Editing an antibody Fv against a DUF1857 protein

The target is a DUF1857 domain-containing protein from Rhodocyclales. The site is a group of loops and the helical surface beside them.

Target sequence: MQFEHVVVINDPLEPLADTLTREQVWAGLMWRVEDPCAFQPALVGCEILSRVGSQVERVLDFGNFRMRDTVHLDTERSVRFESEAEGARPAARLAVTIEEPGEGLMVLRFAYSTTLDDTSEGRDGEYAAYVKAAYHAADIDTVRLIRELAARSHRH

Starting Fv: VH: QVQLVQSGAEVKKPGASVKVSCKASGYTFTSYPMHWVRQAPGQGLEWVGWISLDSGFPFYAQKFRGRVTMTRDTSISTAYMELSRLRSDDTAVYYCARDFRGRVRFALDYWGRGTLVTVSS VL: QAVLTQPPSVSGAPGQRVTISCTGSSSLILFGFFVHWYQQLPGTAPKLLIYGDNNRPSGVPDRFSGSKSGTSASLAITGLQAEDEADYYCQSVDPILSVSVFGGGTQLTVL

Structure prediction before any mutation:
Amino acid sequence: MQFEHVVVINDPLEPLADTLTREQVWAGLMWRVEDPCAFQPALVGCEILSRVGSQVERVLDFGNFRMRDTVHLDTERSVRFESEAEGARPAARLAVTIEEPGEGLMVLRFAYSTTLDDTSEGRDGEYAAYVKAAYHAADIDTVRLIRELAARSHRH
Amino acid sequence: QVQLVQSGAEVKKPGASVKVSCKASGYTFTSYPMHWVRQAPGQGLEWVGWISLDSGFPFYAQKFRGRVTMTRDTSISTAYMELSRLRSDDTAVYYCARDFRGRVRFALDYWGRGTLVTVSS
Amino acid sequence: QAVLTQPPSVSGAPGQRVTISCTGSSSLILFGFFVHWYQQLPGTAPKLLIYGDNNRPSGVPDRFSGSKSGTSASLAITGLQAEDEADYYCQSVDPILSVSVFGGGTQLTVL
């Protein structure tokens, strides 16, 4: 299953919305890397195992299981989260890219890839559709959190 | 003595909005997330969403996104759910429920008695 | 959206064992769904009965138990009593997406 969503950050046609810099958006993405519990509140914890160059190794604690991922950083350009297959759990990837496709326009592109089958009929196909919708909502919430961080930084 | 006291029954016309309140007592309000669950007459339970009462940050079921707003007022230990552009199939009892918040998430250990919202023309 | 299926009804005689199934997608049941169970007596709010697949809250009799196998979670009730006549709901929690869904509910009748 592969899909992507684009969420607008700066839109020159929205003059009342505060604009964010690439640096502010990056700081928000780094907040998600360092404190994923703020973005996925069902997480009970996260442990950073290592930081070597542009890679961060993490353990995400979901309560009934733990999951290891590798985060690849391309500073102020993109963040990629990768987890390996483990037992019946498929491998997964999320790439979040900062894009400026036009003058004054800035977006985040969220690109998901997993081995979860989305072409099957029945419960697995229904769940794949639910997953896509849930990730779209989560991408919108991620941008909202990034804006809130930027707003708090300006007030201090 | 955890207690969740909800606002009274509401009757609304299609297209209106409703705001249901849930006042908590007997525990530290901001330490436990609040969930909203509805039940149409003769039907099952339907999860609407939840809010972190510490941050005020809400999470909504996809079905309700764009029509639901969850807020809280920590000074009076009260959570709110507002549902807009009401339809007749929004007629239901709306429950608030406390998230246990331990290693096992989303276990709803205390429930309000429910608020009946009737949407009719 | 609920992707959880429960039988609409089950029945049993006093003293018997009954089970109520809650079937979801293979991916989610195997990958880290927390399954919770609720009992709803007529005209009342739901009550947490089982949490985290198989844990009982204080005050819940040990004749109630939860388990998972394959793509299903199950609630078992042994030593069935007249007071157990109620509606039962499973709730699945997707901890990766931070969302929750309920099953359609099962009406238990004690004959």

All structures and binding outcomes here are computed predictions, not experimental measurements. HC and LC mark the binder's heavy and light chains, unmarked residues belong to the target, and numbering runs sequentially along each chain.

The first candidate, HC R105->K, makes predicted binding much weaker. This CDR-H3 arginine lies against A42 and V44 and hydrogen-bonds to the backbone of P41 and L43. With lysine, the Fv cannot be placed reliably. The charge is unchanged, so arginine's reach and broad guanidinium group probably matter.

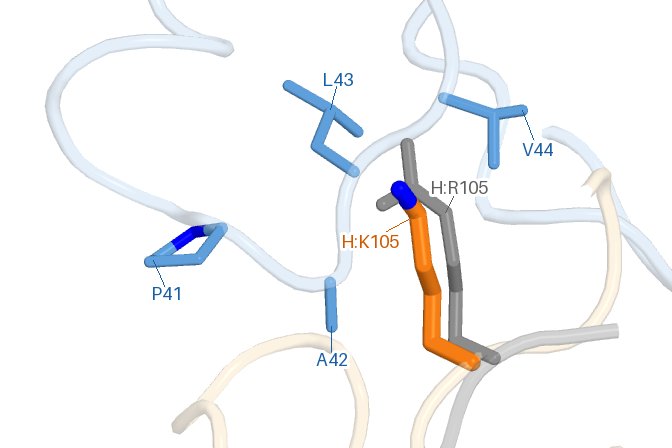
HC R105->K beside P41, A42, L43 and V44, with the old side chain gray, the new one orange and target residues blue. Dashes in these pictures mark polar contacts in a single prediction; the discussion ignores those that don't recur across predictions.

With HC R103->P / LC L28->D / LC D94->Y, predicted binding is stronger. The CDR-H3 proline gives up a salt bridge to D61 and a hydrogen bond to the G63 backbone, and LC D28 only grazes Y127, where leucine rested. Neither residue at LC 94 makes steady contact. However, HC V104 now meets G63, HC F106 meets P41 and LC L30 meets P90. Proline may favor a better-fitting loop shape, but no edit is isolated. All three carry forward.

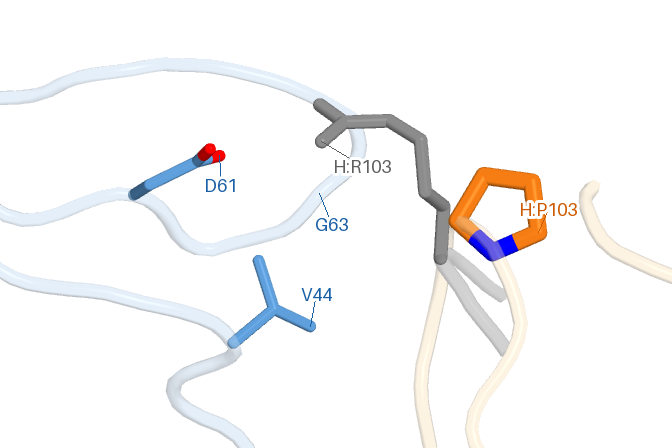
HC R103->P near V44, D61 and G63.

LC S27->N / LC L30->Y / LC F34->N weakens predicted binding relative to the new best design so far. In CDR-L1, LC N27 stays against Y127, the tyrosine extends from P90 to A88 and L116, and LC N34 adds a hydrogen bond to N64. LC D28 also gains a backbone bond to Y127, while LC G32 loses its own to N64. That loss, or the missing phenylalanine ring, may outweigh the gains. The edits are dropped.

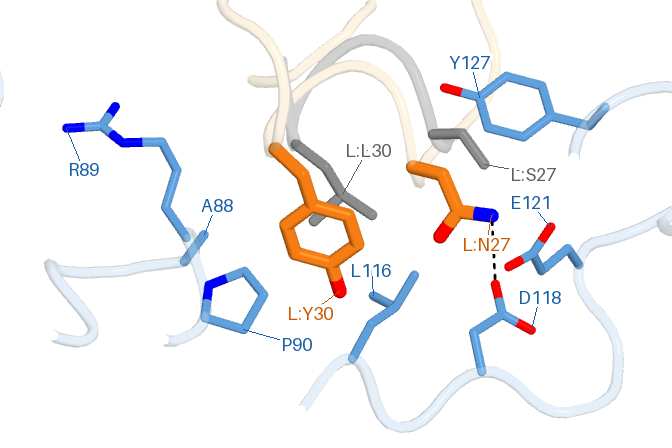
LC L30->Y / LC S27->N with A88, P90, L116 and Y127.

For LC L30->E / LC G32->E / LC I96->P, predicted binding is far weaker. The original residues touch P90, N64 and the F62/F65 pair, respectively, and the candidate has no dependable pose. Proline could distort CDR-L3 at that aromatic patch, though the two new charges might also contribute.

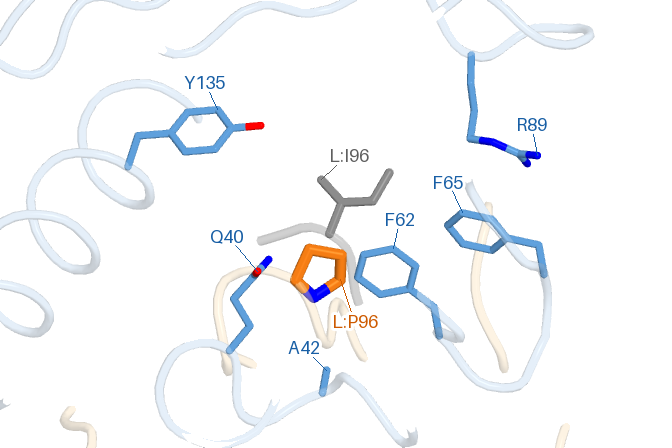
LC I96->P overlaid on the earlier pose, near F62, F65 and R89.

HC F59->Y / LC L30->Y / LC P95->N gives much weaker predicted binding. HC F59 normally sits against P41, D141 and L145, LC L30 against P90, and LC P95 against F62 and F65. Each edit adds a polar group to a largely nonpolar contact, a plausible cost, but no convincing complex emerges to check it against.

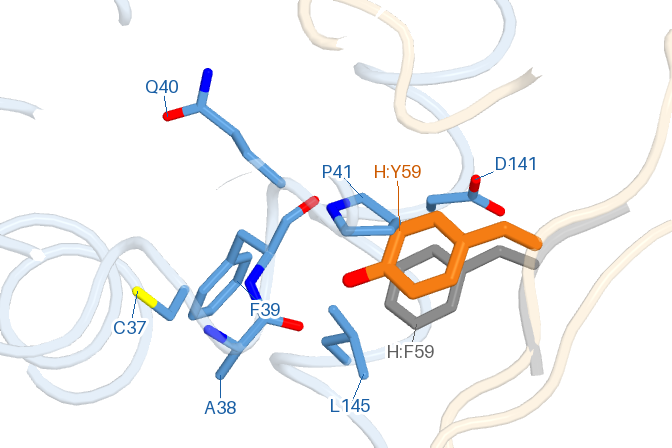
HC F59->Y overlaid on the earlier pose, near P41, D141 and L145.

The single edit LC G32->Q makes predicted binding stronger. Glutamine retains the backbone hydrogen bond to N64 and lays a side chain against F65, probably covering surface that glycine leaves open. Nearby, LC I29 and LC L30 gain contact with A88, and LC I96 with R89. This becomes the best design so far.

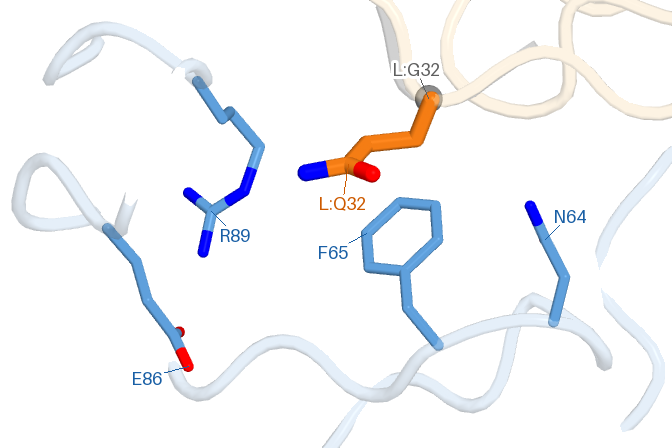
LC G32->Q beside N64, F65, E86 and R89.

After HC F57->Q / HC R105->K / LC I96->F, predicted binding is much weaker. In CDR-H2, glutamine trades the ring's contacts with W31, E148 and R152 for a hydrogen bond to R144, keeping L145. Lysine holds only V44, losing A42 and the bond to P41, and LC 96 moves from F65 and R89 to F62 and M67. The whole pose shifts, and HC S55 loses its backbone bond to R152. The lysine is already suspect, but the three effects cannot be separated here.

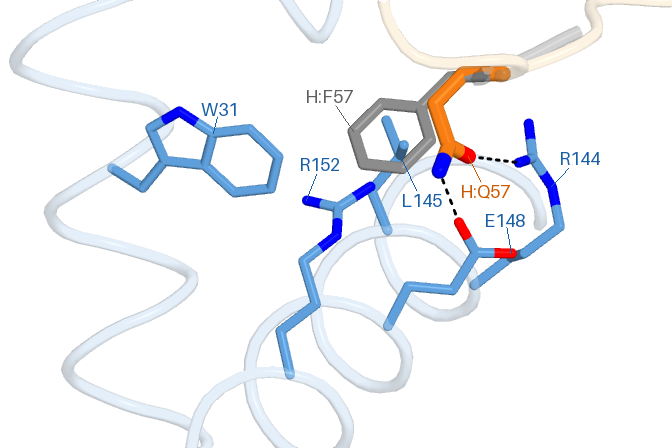
HC F57->Q among W31, R144, L145, E148 and R152.

On its own, LC I96->F leaves predicted binding far weaker. The ring again contacts F62 and M67 instead of F65 and R89, and LC Q32 loses its backbone bond to N64. Both side chains are hydrophobic, so shape is the likely problem: phenylalanine seems too bulky to sit where isoleucine does.

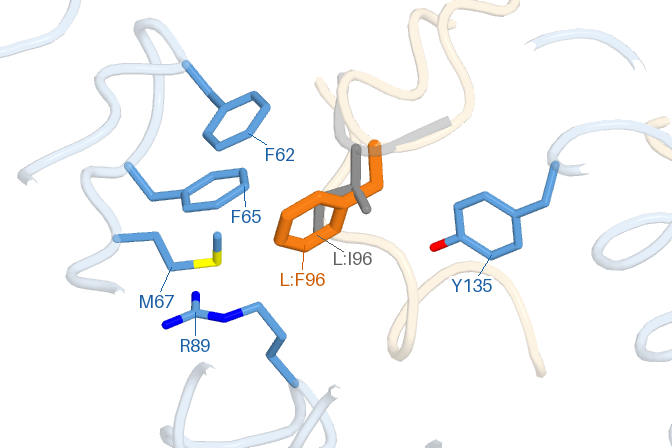
LC I96->F with F62, F65, M67 and R89.

HC F57->Q / LC D28->L / LC L30->E strengthens predicted binding. Glutamine replaces the broad aromatic contact with hydrogen bonds to R144 and E148 while still touching L145. An amide both donates and accepts, which suits these oppositely charged helix residues. The restored LC L28 rests against Y127 in place of aspartate's hydrogen bond, and LC 30 leaves A88 to touch P90 and hydrogen-bond to T115.

Elsewhere, LC F33 gains a backbone bond to N64 and LC V99 reaches Y130. HC F59 loses L145, and the bonds from HC S55 to R152 and HC R105 to P41 disappear, so the latter cannot fully explain the arginine's value. The credit belongs to the combination, and all three edits enter the best design so far.

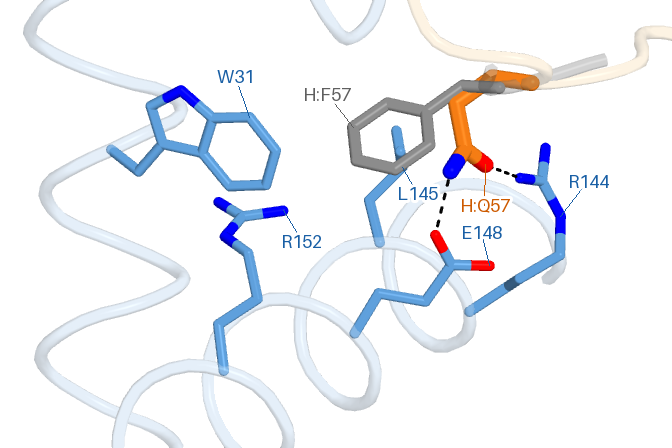
HC F57->Q facing R144, L145 and E148, with W31 and R152.

With HC V104->A / LC S27->A / LC S98->R, predicted binding is much weaker. The alanines trim a valine that touches G63 and N64 and remove the hydroxyl of a serine that hydrogen-bonds to D124. Arginine may also crowd P41, where a small serine fits. The pose is too uncertain to tell these causes apart.

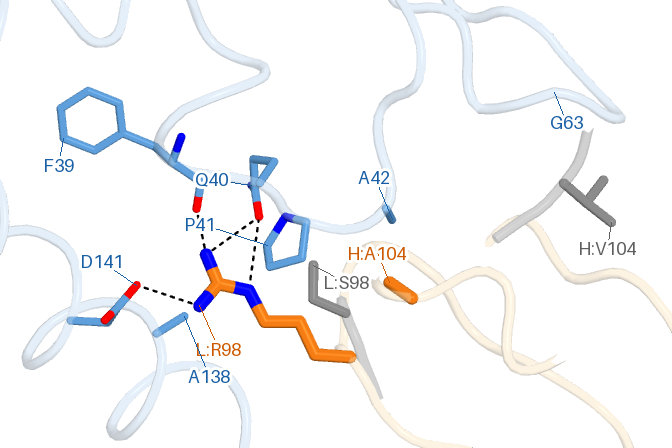
LC S98->R / HC V104->A with P41, A42, G63 and D141.

HC V104->I alone makes predicted binding far weaker. Valine fits against G63 and N64, whereas isoleucine merely brushes G63, and a new hydrogen bond from LC E30 to T114 does not compensate. A larger residue making less contact suggests that this loop accommodates little beyond valine's shape.

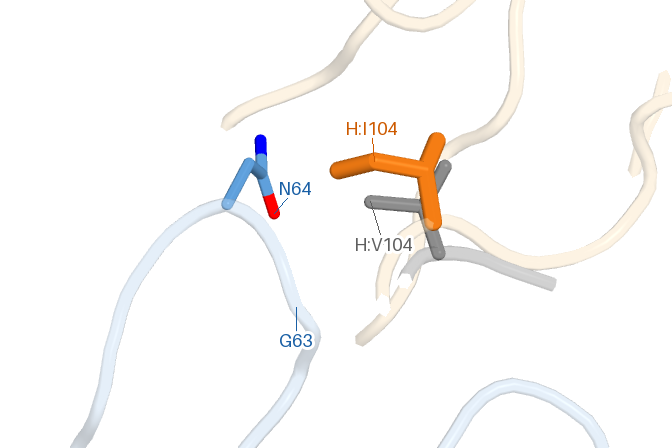
HC V104->I beside G63 and N64.

Next comes HC P58->D / LC L97->F / LC V101->M, and predicted binding is much weaker. Beforehand, the HC P58 backbone bonds to R144, LC L97 nestles among V131, A134 and Y135, and LC V101 only skims Y130. The candidate cannot be positioned with confidence. Losing proline may loosen CDR-H2, or phenylalanine may overfill the space on the helix.

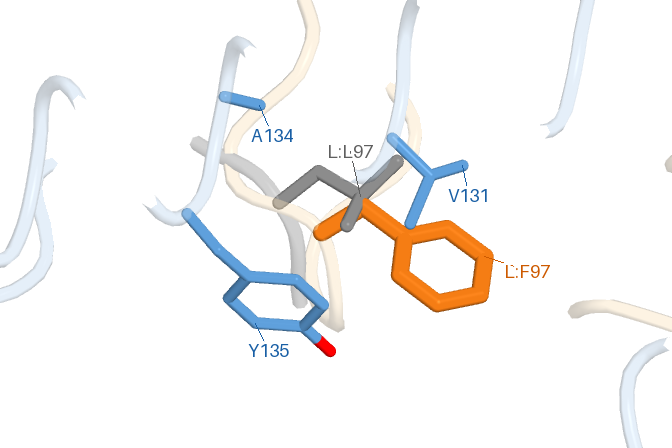
LC L97->F against V131, A134 and Y135.

LC F31->I / LC L97->V / LC S98->T sharply weakens predicted binding. LC F31 and LC L97 share the surface of V131 and Y135, and LC S98 touches P41. No reliable new contacts can be read. All three replacements branch close to the backbone, and the two smaller ones may fall short of the helix.

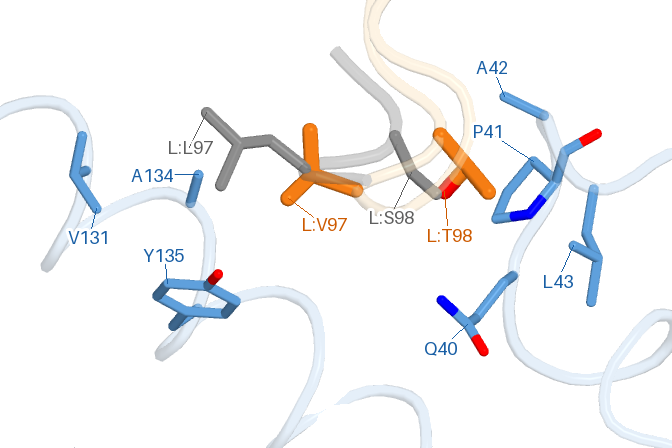
LC L97->V / LC S98->T overlaid on the earlier pose, near P41, V131, A134 and Y135.

For HC Q57->L / HC F59->P / HC R105->T, predicted binding is far weaker. Leucine cannot make glutamine's bonds to R144 and E148, proline removes the ring against P41, and threonine lacks arginine's reach along A42 and V44. Any of these could explain why the model settles on no clear pose.

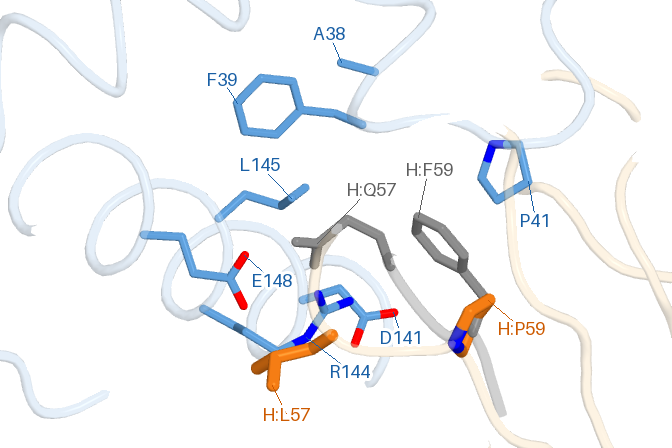
HC Q57->L / HC F59->P overlaid on the earlier pose, near P41, R144, L145 and E148.

HC V104->S / HC F106->W / LC F34->L yields much weaker predicted binding. HC V104 and LC F34 both lean on the N64 loop, while HC F106 covers P41 and A42. The edits reduce nonpolar surface at the first patch and add bulk at the second. Either could spoil the fit, but there is no trustworthy complex to show which.

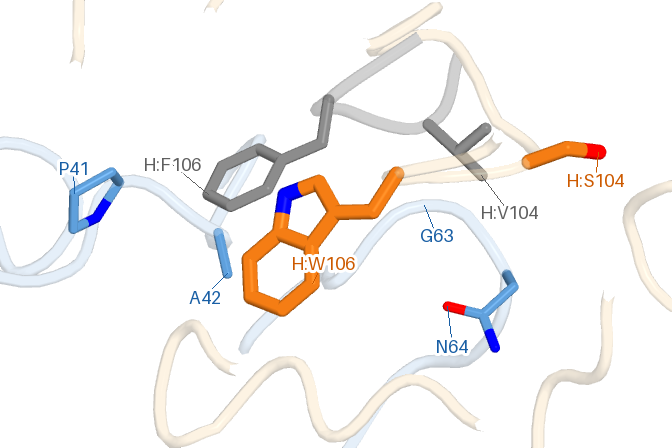
HC F106->W / HC V104->S with P41, A42, G63 and N64.

The best design overall carries HC F57->Q / HC R103->P / LC L30->E / LC G32->Q / LC D94->Y, with LC 28 back at its original leucine. Its predicted binding is much stronger than that of the starting Fv, and its interface is modelled with confidence.

Final Fv: VH: QVQLVQSGAEVKKPGASVKVSCKASGYTFTSYPMHWVRQAPGQGLEWVGWISLDSGQPFYAQKFRGRVTMTRDTSISTAYMELSRLRSDDTAVYYCARDFRGPVRFALDYWGRGTLVTVSS VL: QAVLTQPPSVSGAPGQRVTISCTGSSSLIEFQFFVHWYQQLPGTAPKLLIYGDNNRPSGVPDRFSGSKSGTSASLAITGLQAEDEADYYCQSVYPILSVSVFGGGTQLTVL

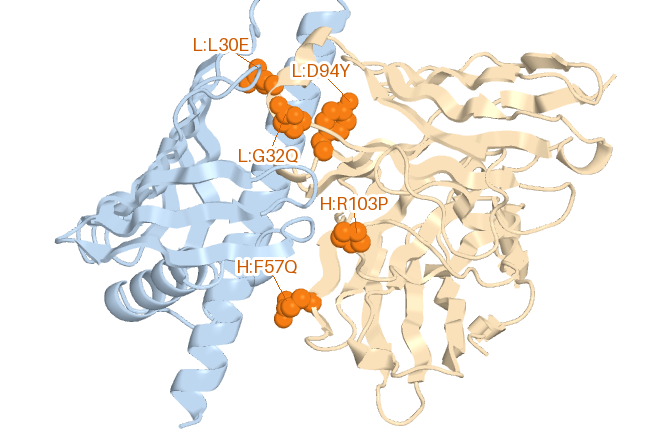
The final complex, with the target pale blue, the binder pale orange and side chains that differ from the start as orange spheres.

The predictions favor a closely fitted, mostly nonpolar center. HC W50, HC F59 and HC F106 bring aromatic rings to P41, beside a small LC S98, and HC R105 stretches along A42 and V44. The loop from F62 to F65 takes HC V104, LC F34, LC P95 and LC I96, and glutamine is preferred to glycine at LC 32. LC F31 and LC L97 supply large hydrophobic side chains for V131 and Y135, while LC L28 covers Y127.

Around this center, the favored design offers polar partners: HC Q57 for R144 and E148, HC R65 for D141, LC S27 for D124 and LC E30 for T115. None of these is tested alone, nor are HC P103 and LC Y94, so they are best kept together. The clearest edits to avoid are HC R105->K, HC V104->I and LC I96->F. Each preserves charge or hydrophobicity yet greatly weakens predicted binding, which suggests that this site is particular about side-chain shape.